The target was a carrier domain-containing protein from Pseudomonadota: MENETMKTIETLCALIQDNLLSQHQGAQLTVTPETALLEEGWLDSLTIMSIVTAVEQEFAIAFPENKIVAASFRTPAALWAVVEAGLAATV

The starting antibody Fv, numbered sequentially along each chain, was: VH: QVQLQQSGPELVRPGASVKISCKASGYTVIDVDQNWVKQRPGQGLEWIGWIFHFLDDTKYNEKFKGKATLTVDKSSSTAFMQLSSLTSEDSAVYFCATSKGGILVYWGQGTTVTVSS VL: DIVMTQAAFSNPVTLGTSASISCRSSKSLVKSDGNTALYWYLQRPGQSPQLLIYRLYNRYSGVPDRFSGSGSGTDFALRISRVEAEDVGVYYCGQNFEPPQTFGTGTKLELK

This is the structural model for those sequences.
């Protein structure tokens, strides 16, 4: 139950980082809220859906299909806005 | 494993347009980014832009805005670049490429465009 | 835009000896995560560019260990130990530190 109390942007950044490193063997990457995920070419469709799945599991939310768009994935800060909305909706 | 097959050479007149295709196999063009690169003899390589159809996102090098238009046709798994208002400056070899981790890894064979009067 | 500078030719080399190809960027390529956003390509005659080195040091899959990258934030080198005939071609450095991606004009490696 420890992890359920850590619903923060730092948790999201770590989750994104783990997904990117597993997909890009040997990479050294530190993900911050400002990391240009999309523009730096870290994402393909499989990586995006892996992140979506991981977000749903970690934060216990349903990720809205209409938010699988470029604006949501440009940075972790942008993705966090979607996660926050999902957390508010699960009350 | 991605393999990229580009359309053949083009000989065109100044002021015309040309449309170059890039067909992916092994993956579909909608699932990965597609980049386009210009190579002139002795000039090196210039990044033109990219399209990532999965997120409906397109980015251009400012130098090529208004010159190049990038599109994808999902049904044929084919990416396109249209070059408009051709001048002799547009004579070049054009590559399509996909990236992994922000680096262009898989390249098409190149398409030569020759603009002559 | 970040300018990548390369000489047009390396000194011609004898097979089995070492070659070094230099590249300079107009701006530091060191990102906040400590990675250096520099890569090297080889374009053999009549072929597309092929990736050799990414993030300054890392050899791409299948690239022989006689290729190595080195450098600092703005000054970079690709070293080829024991040059082979298949190493003939044009070598490009490139950066993906910030948009737009940019490349050097290429350095041609020639055999004596």
């Amino acid at each position: 139950m420890e992890n359920e109390t850590m619903k923060t942007i730092e948790t999201l950044c770590a989750l994104i980082q783990d997904n990117l490193l597993s997909q890009h063997q040997g990479a050294q990457l530190t993900v911050t809220p400002e990391t240009a995920l999309l523009e730096e070419g870290w994402l393909d469709s499989l990586t995006i859906m892996s992140i979506v799945t991981a977000v749903e599991q970690e934060f216990a939310i349903a990720f809205p299909e209409n938010k699988i768009v470029a604006a949501s994935f440009r940075t972790p800060a942008a993705l966090w806005a979607v996660v926050e909305a999902g957390l508010a909706a699960t009350v | 494993q991605v393999q990229l097959q580009q359309s053949g050479p083009e000989l065109v007149r100044p002021g015309a347009s040309v449309k170059i295709s890039c067909k992916a196999s092994g993956y579909t063009v909608i699932d990965v980014d597609q980049n386009w690169v210009k190579q002139r003899p002795g000039q090196g390589l210039e990044w033109i832009g990219w399209i990532f159809h999965f997120l409906d996102d397109t980015k251009y090098n400012e130098k090529f805005k208004g010159k190049a238009t990038l599109t994808v046709d999902k049904s044929s798994s084919t990416a396109f670049m249209q070059l408009s208002s051709l001048t002799s400056e547009d004579s070049a070899v054009y590559f399509c490429a996909t990236s992994k981790g922000g680096i262009l890894v898989y390249w098409g064979q190149g398409t030569t465009v020759t603009v002559s009067s | 835009d970040i300018v990548m500078t390369q000489a047009a030719f390396s000194n011609p080399v004898t097979l089995g000896t070492s070659a070094s190809i230099s590249c300079r960027s107009s701006k530091s390529l060191v990102k906040s995560d400590g990675n250096t956003a520099l890569y090297w390509y080889l374009q053999r005659p009549g072929q597309s560019p092929q990736l050799l080195i990414y993030r300054l040091y890392n050899r791409y899959s299948g690239v022989p260990d006689r290729f190595s990258g080195s450098g600092s934030g703005t000054d970079f080198a690709l070293r080829i130990s024991r040059v082979e005939a298949e190493d003939v071609g044009v070598y490009y450095c490139g950066q993906n530190f910030e948009p737009p991606q940019t490349f050097g004009t290429g350095t041609k490696l020639e055999l004596k």

None of these binders was made or assayed; all structures and binding effects are predictions.

## Step 1: heavy F54L

Heavy F54, in CDR-H2, lay against target S45, I48 and M49. Against the starting design, F54L likely lost on binding. The variant could not be positioned with confidence, so its contacts were unknown. Leucine is hydrophobic too, but may have covered this helical patch less well than the broad ring.

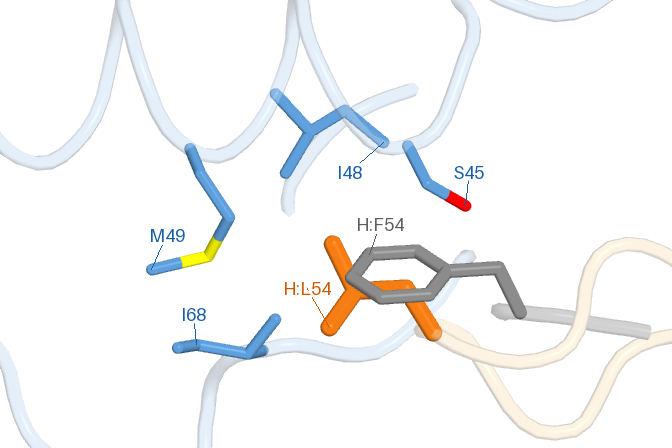
Heavy F54L beside target S45, I48, M49 and I68, with the old side chain gray, the new one orange and target residues blue. The close-ups each come from a single predicted structure, whose polar contacts are dashed; the text goes by what most predictions agree on, which may be fewer bonds.

## Step 2: heavy D57W

Heavy D57, also in CDR-H2, touched target A70 and formed a salt bridge with target R74. Carrying D57W, the binder was predicted to attach far less firmly. No reliable placement emerged. Tryptophan removed the negative charge and added considerable bulk, and either could have been costly.

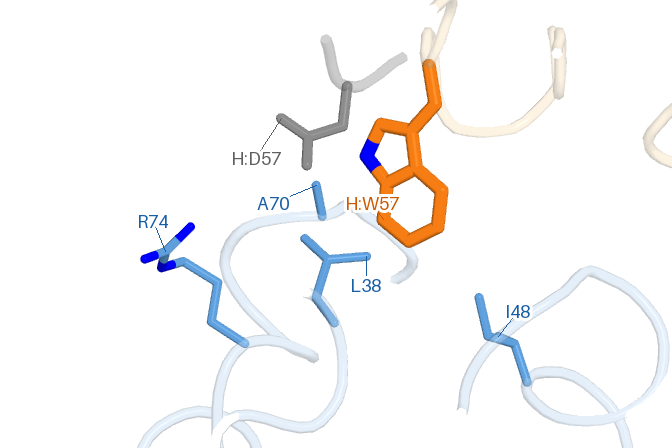
Heavy D57W with target L38, I48, A70 and R74.

## Step 3: heavy D57E

This substitution lengthened the same aspartate, the partner of target A70 and R74, by one methylene. In the model, D57E was a neutral change for binding, and aspartate stayed. Glutamate preserved both contacts and also reached target L38. Together with the tryptophan result, this suggested that an acid of either length suited the site.

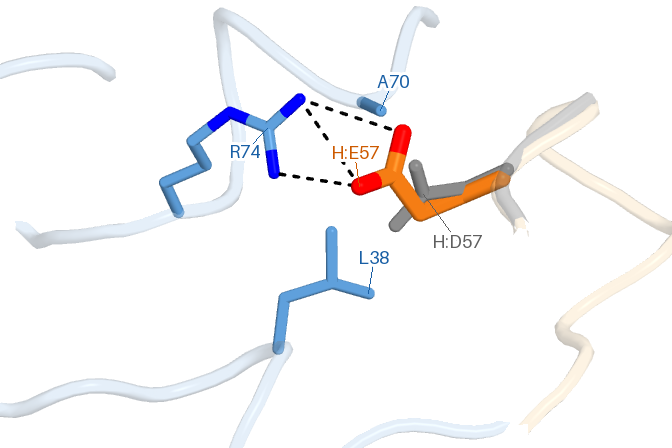
Heavy D57E with target L38, A70 and R74.

## Step 4: heavy F52R

The ring of heavy F52, in CDR-H2, sat among target L38, L43, D44 and I48. The model said F52R greatly weakened the interface. It offered no trustworthy arrangement for the variant. Although target D44 is acidic, the other neighbours are hydrophobic, and a charged group was probably expensive to bury among them.

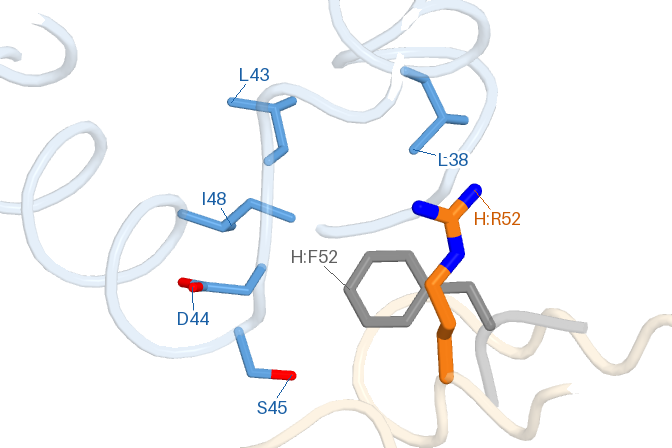
Heavy F52R with target L38, L43, D44, S45 and I48.

## Step 5: heavy V32I

Heavy V32, in CDR-H1, only grazed target D44. Under V32I, the interface was expected to become weaker, so the starting design stood. The variant's placement was uncertain, and the faint original contact did not explain why one extra carbon mattered.

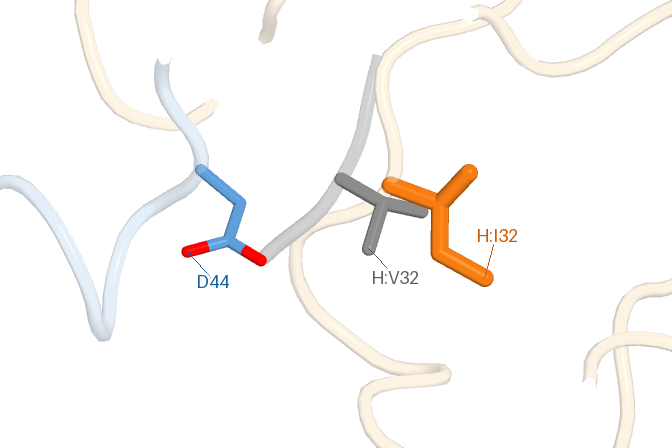
Heavy V32I near target D44.

## Step 6: light K31R

Light K31, in CDR-L1, made a salt bridge with target E40. Against the best design so far, K31R likely tied on binding and was not kept. Arginine retained the bridge and rested against E40, while the backbone of heavy G101 gained a hydrogen bond to target H24. Either positive side chain apparently served this acid adequately.

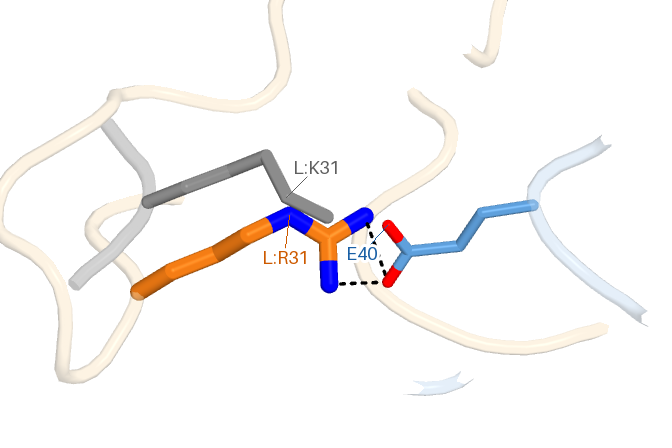
Light K31R beside target E40.

## Step 7: light P99R

Light P99, in CDR-L3, made only glancing contact with target E39. Carrying P99R, the binder was predicted to attach much more firmly, and it became the best design so far.

Arginine lay against E39, though without a salt bridge in this structure. Elsewhere, the heavy G101 backbone gained a hydrogen bond to target H24, and heavy G102 lost its backbone bond to target E40. The H24 bond had appeared in step 6 without benefit, so the likelier cause was a long, positive side chain reaching an acidic patch.

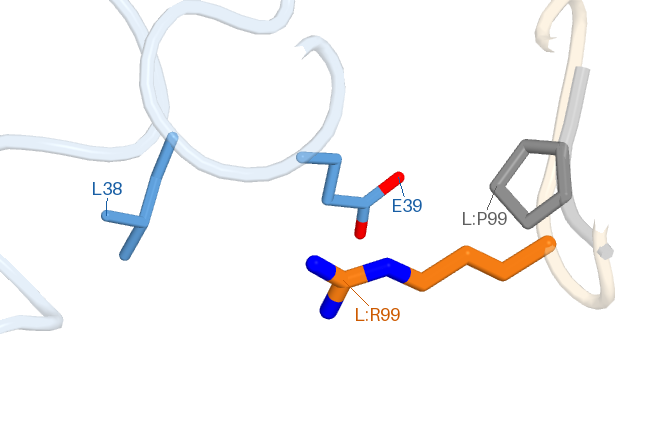
Light P99R with target L38 and E39.

## Step 8: heavy G101S

Heavy G101, in CDR-H3, now hydrogen-bonded to target H24 through its backbone. Introduced into this binder, G101S was a predicted setback for binding. Serine made its own hydrogen bond to H24 and touched both that residue and target W42, so the contacts did not explain the loss. Possibly the loop held a shape that flexible glycine adopted more easily.

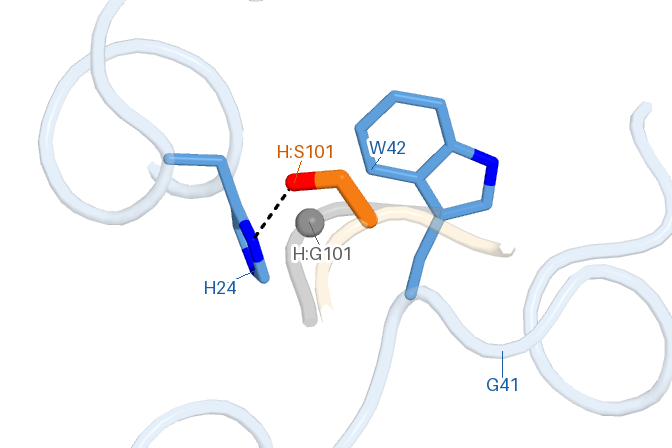
Heavy G101S with target H24, G41 and W42.

## Step 9: heavy F52M

Here a flexible, nonpolar side chain replaced the ring lying among target L38, L43, D44 and I48. According to the model, F52M weakened the interface severely. Methionine kept the other neighbours but lost L38, and the binder shifted: heavy D31 gave up its hydrogen bonds and packing with target S45, and heavy D33 engaged S45 instead. Hydrophobicity alone seemed insufficient, and the rigid ring probably helped set the binder's position.

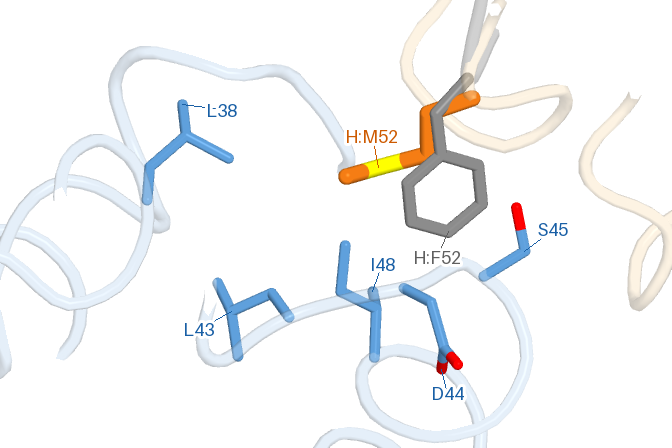
Heavy F52M with target L38, L43, D44, S45 and I48, the old binder overlaid on the new pose.

## Step 10: heavy D33Q

In the best design so far, heavy D33 of CDR-H1 just brushed target G41. Under D33Q, the computed interface became stronger, and the substitution was carried forward with light P99R.

Glutamine hydrogen-bonded to the backbone of target L38. Light R99 gained a salt bridge with target E39, and light N35 settled against target Q28. Hydrogen bonds from heavy G101 to target H24 and from light Y54 to the backbone of target G26 disappeared. Glutamine reaches farther than aspartate and can donate hydrogen bonds; removing a negative charge near target E39 and E40 may also have helped.

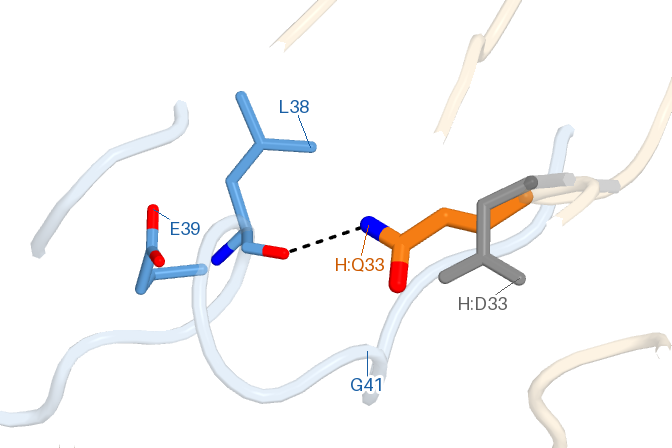
Heavy D33Q with target L38, E39 and G41.

## Step 11: heavy F54T

A small, polar residue replaced the CDR-H2 ring that covered target S45, I48 and M49. Against the best design so far, F54T likely lost heavily on binding.

Threonine touched and hydrogen-bonded to S45 but reached neither I48 nor M49. Light D33 also left target T30, while heavy W50 met target E39 and heavy G102 regained its backbone bond to target E40. As with leucine, the result suggested that this patch needed a broad nonpolar face, which a hydrogen bond could not replace.

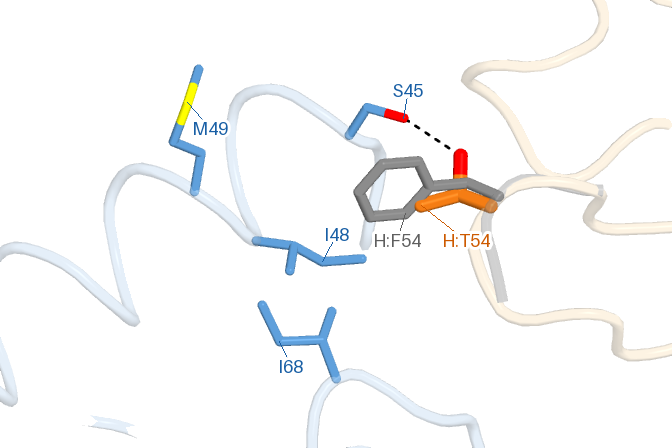
Heavy F54T with target S45, I48, M49 and I68.

## Step 12: heavy F52Y

This substitution added a hydroxyl to the ring surrounded by target L38, L43, D44 and I48. With F52Y, the binder was expected to hold the target far less firmly.

Tyrosine kept all those neighbours and hydrogen-bonded to the backbone of target L43, D44 and S45, and heavy G102 recovered its bond to target E40. These contacts did not account for the loss. Crowding, or the cost of stripping water from the hydroxyl, may have outweighed the new bonds. Taken with arginine and methionine, tyrosine pointed to a site closely matched to phenylalanine.

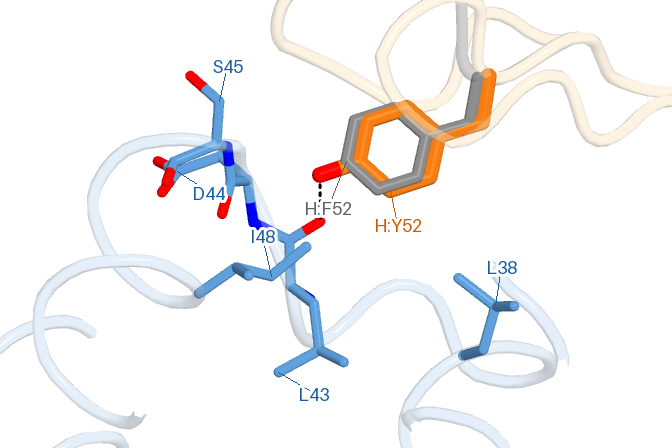
Heavy F52Y with target L38, L43, D44, S45 and I48.

## Step 13: light N35Y

Light N35, in CDR-L1, rested on target Q28 and hydrogen-bonded to its backbone. In this binder, N35Y was modelled as neutral for binding and was not retained.

Tyrosine lost that bond but contacted target Q28, L29 and W42 and hydrogen-bonded to target E40. Light D33 gained contact with target L29 and a backbone bond to target T30, and heavy G101 bonded to target H24 again. The wider contact may merely have repaid the lost bond and the cost of accommodating a ring.

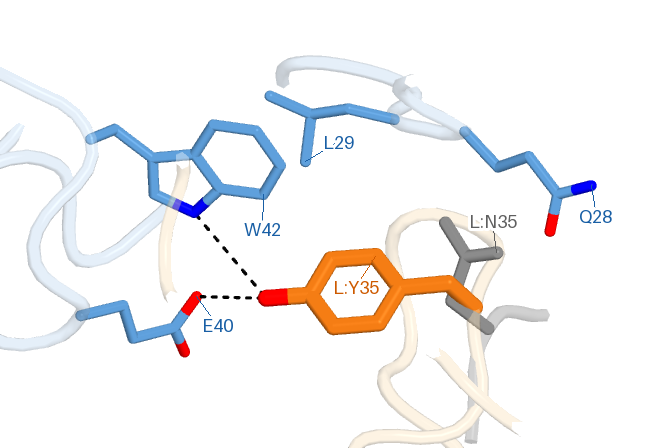
Light N35Y with target Q28, L29, E40 and W42.

## Step 14: heavy S99T

Heavy S99, in CDR-H3, scarcely reached target G41. The model said S99T strengthened the interface, and it joined light P99R and heavy D33Q in the best design so far. Threonine fitted against G41. Because glycine has no side chain, its backbone can be approached closely, and the added methyl group plausibly filled a small gap there.

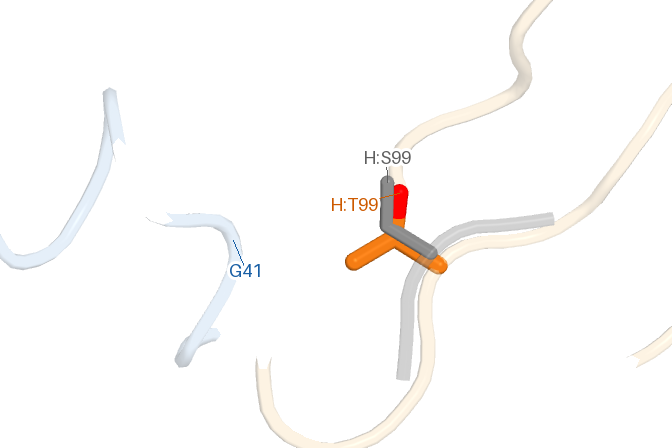
Heavy S99T beside target G41.

## Step 15: heavy D31N

Heavy D31, in CDR-H1, held target S45 through packing and hydrogen bonds, including one between the backbones. Under D31N, the predicted interface became neither stronger nor weaker, and aspartate stayed. Asparagine reproduced these contacts, and heavy W50 came against target L38. The interaction seemed to depend on hydrogen bonding more than on charge.

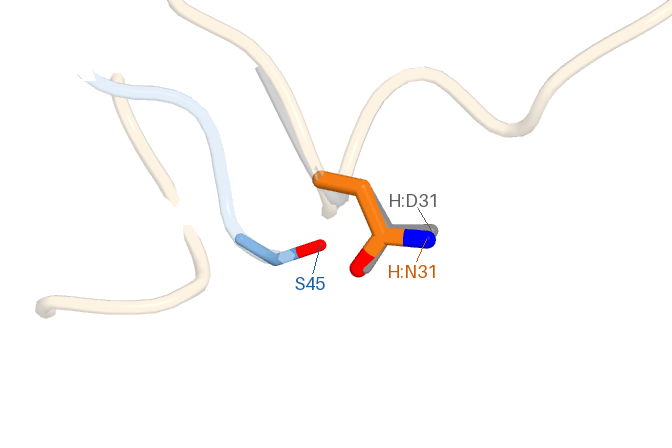
Heavy D31N beside target S45.

## Step 16: heavy G101S

With heavy D33Q and S99T present, heavy G101 only skimmed target H24, G41 and W42. Against the best design so far, G101S likely tied on binding, and glycine remained.

Serine again hydrogen-bonded to H24 and touched H24 and W42. Unlike in step 8, glycine had no backbone bond to H24 to give up, which may explain why the same substitution now carried no apparent cost.

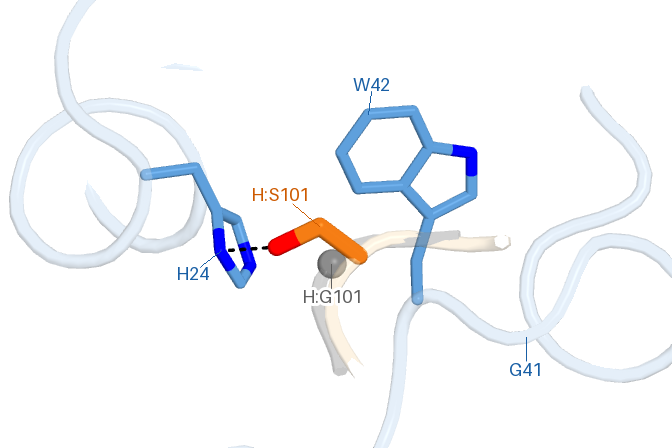
Heavy G101S with target H24, G41 and W42.

## Step 17: light N35S

This substitution shortened the asparagine that touched target Q28 and bonded to its backbone. Carrying N35S, the binder was predicted to attach about as firmly, and the change was not adopted. Serine preserved both interactions, and light D33 gained contact with target L29. Since tyrosine had also tied, this position appeared tolerant of size.

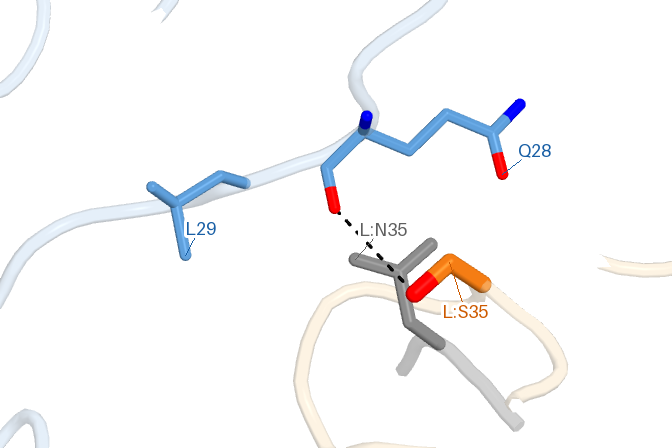
Light N35S with target Q28 and L29.

## Step 18: light Q101L

Light Q101, in CDR-L3, had no consistent contact with the target. Introduced into this binder, Q101L was computed to be neutral for binding and was left out. Leucine made no lasting contact either, although heavy W50 came to touch target L38. The position probably lay too far from the target for its polarity to matter.

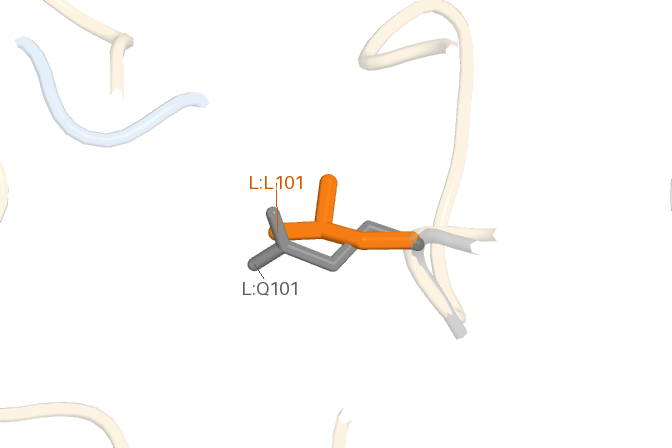
Light Q101L, with no target residue near enough to be drawn.

## What the predictions favored

The best design overall combined light P99R + heavy D33Q + heavy S99T: VH: QVQLQQSGPELVRPGASVKISCKASGYTVIDVQQNWVKQRPGQGLEWIGWIFHFLDDTKYNEKFKGKATLTVDKSSSTAFMQLSSLTSEDSAVYFCATTKGGILVYWGQGTTVTVSS VL: DIVMTQAAFSNPVTLGTSASISCRSSKSLVKSDGNTALYWYLQRPGQSPQLLIYRLYNRYSGVPDRFSGSGSGTDFALRISRVEAEDVGVYYCGQNFERPQTFGTGTKLELK

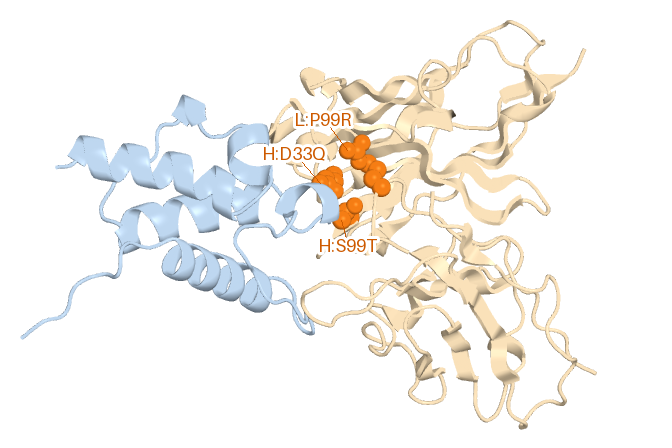
The whole final complex, with the target pale blue, the binder pale orange and side chains that differ from the start as orange spheres.

This design was predicted to bind far better than the start, and its interface was modelled with confidence.

The predictions favored a hydrophobic centre in CDR-H2, with phenylalanine at heavy 52 against target L38, L43 and I48, and at heavy 54 against target I48, M49 and I68. Heavy L55, never varied, extended that surface to target V69 and A70.

Around this centre they favored complementary charges: an acid at heavy 57 for target R74, lysine or arginine at light 31 for target E40, and arginine at light 99 for target E39. Neutral glutamine at heavy 33 suited the backbone of target L38, and threonine at heavy 99 fitted target G41. Heavy 31 accepted aspartate or asparagine against target S45, and light 35 accepted small or large hydrogen-bonding residues.

The predictions argued against replacing either phenylalanine, putting tryptophan at heavy 57 or isoleucine at heavy 32, and gave no reason to abandon glycine at heavy 101. Above all, they disfavored trading the fit of the nonpolar rings for extra hydrogen bonds.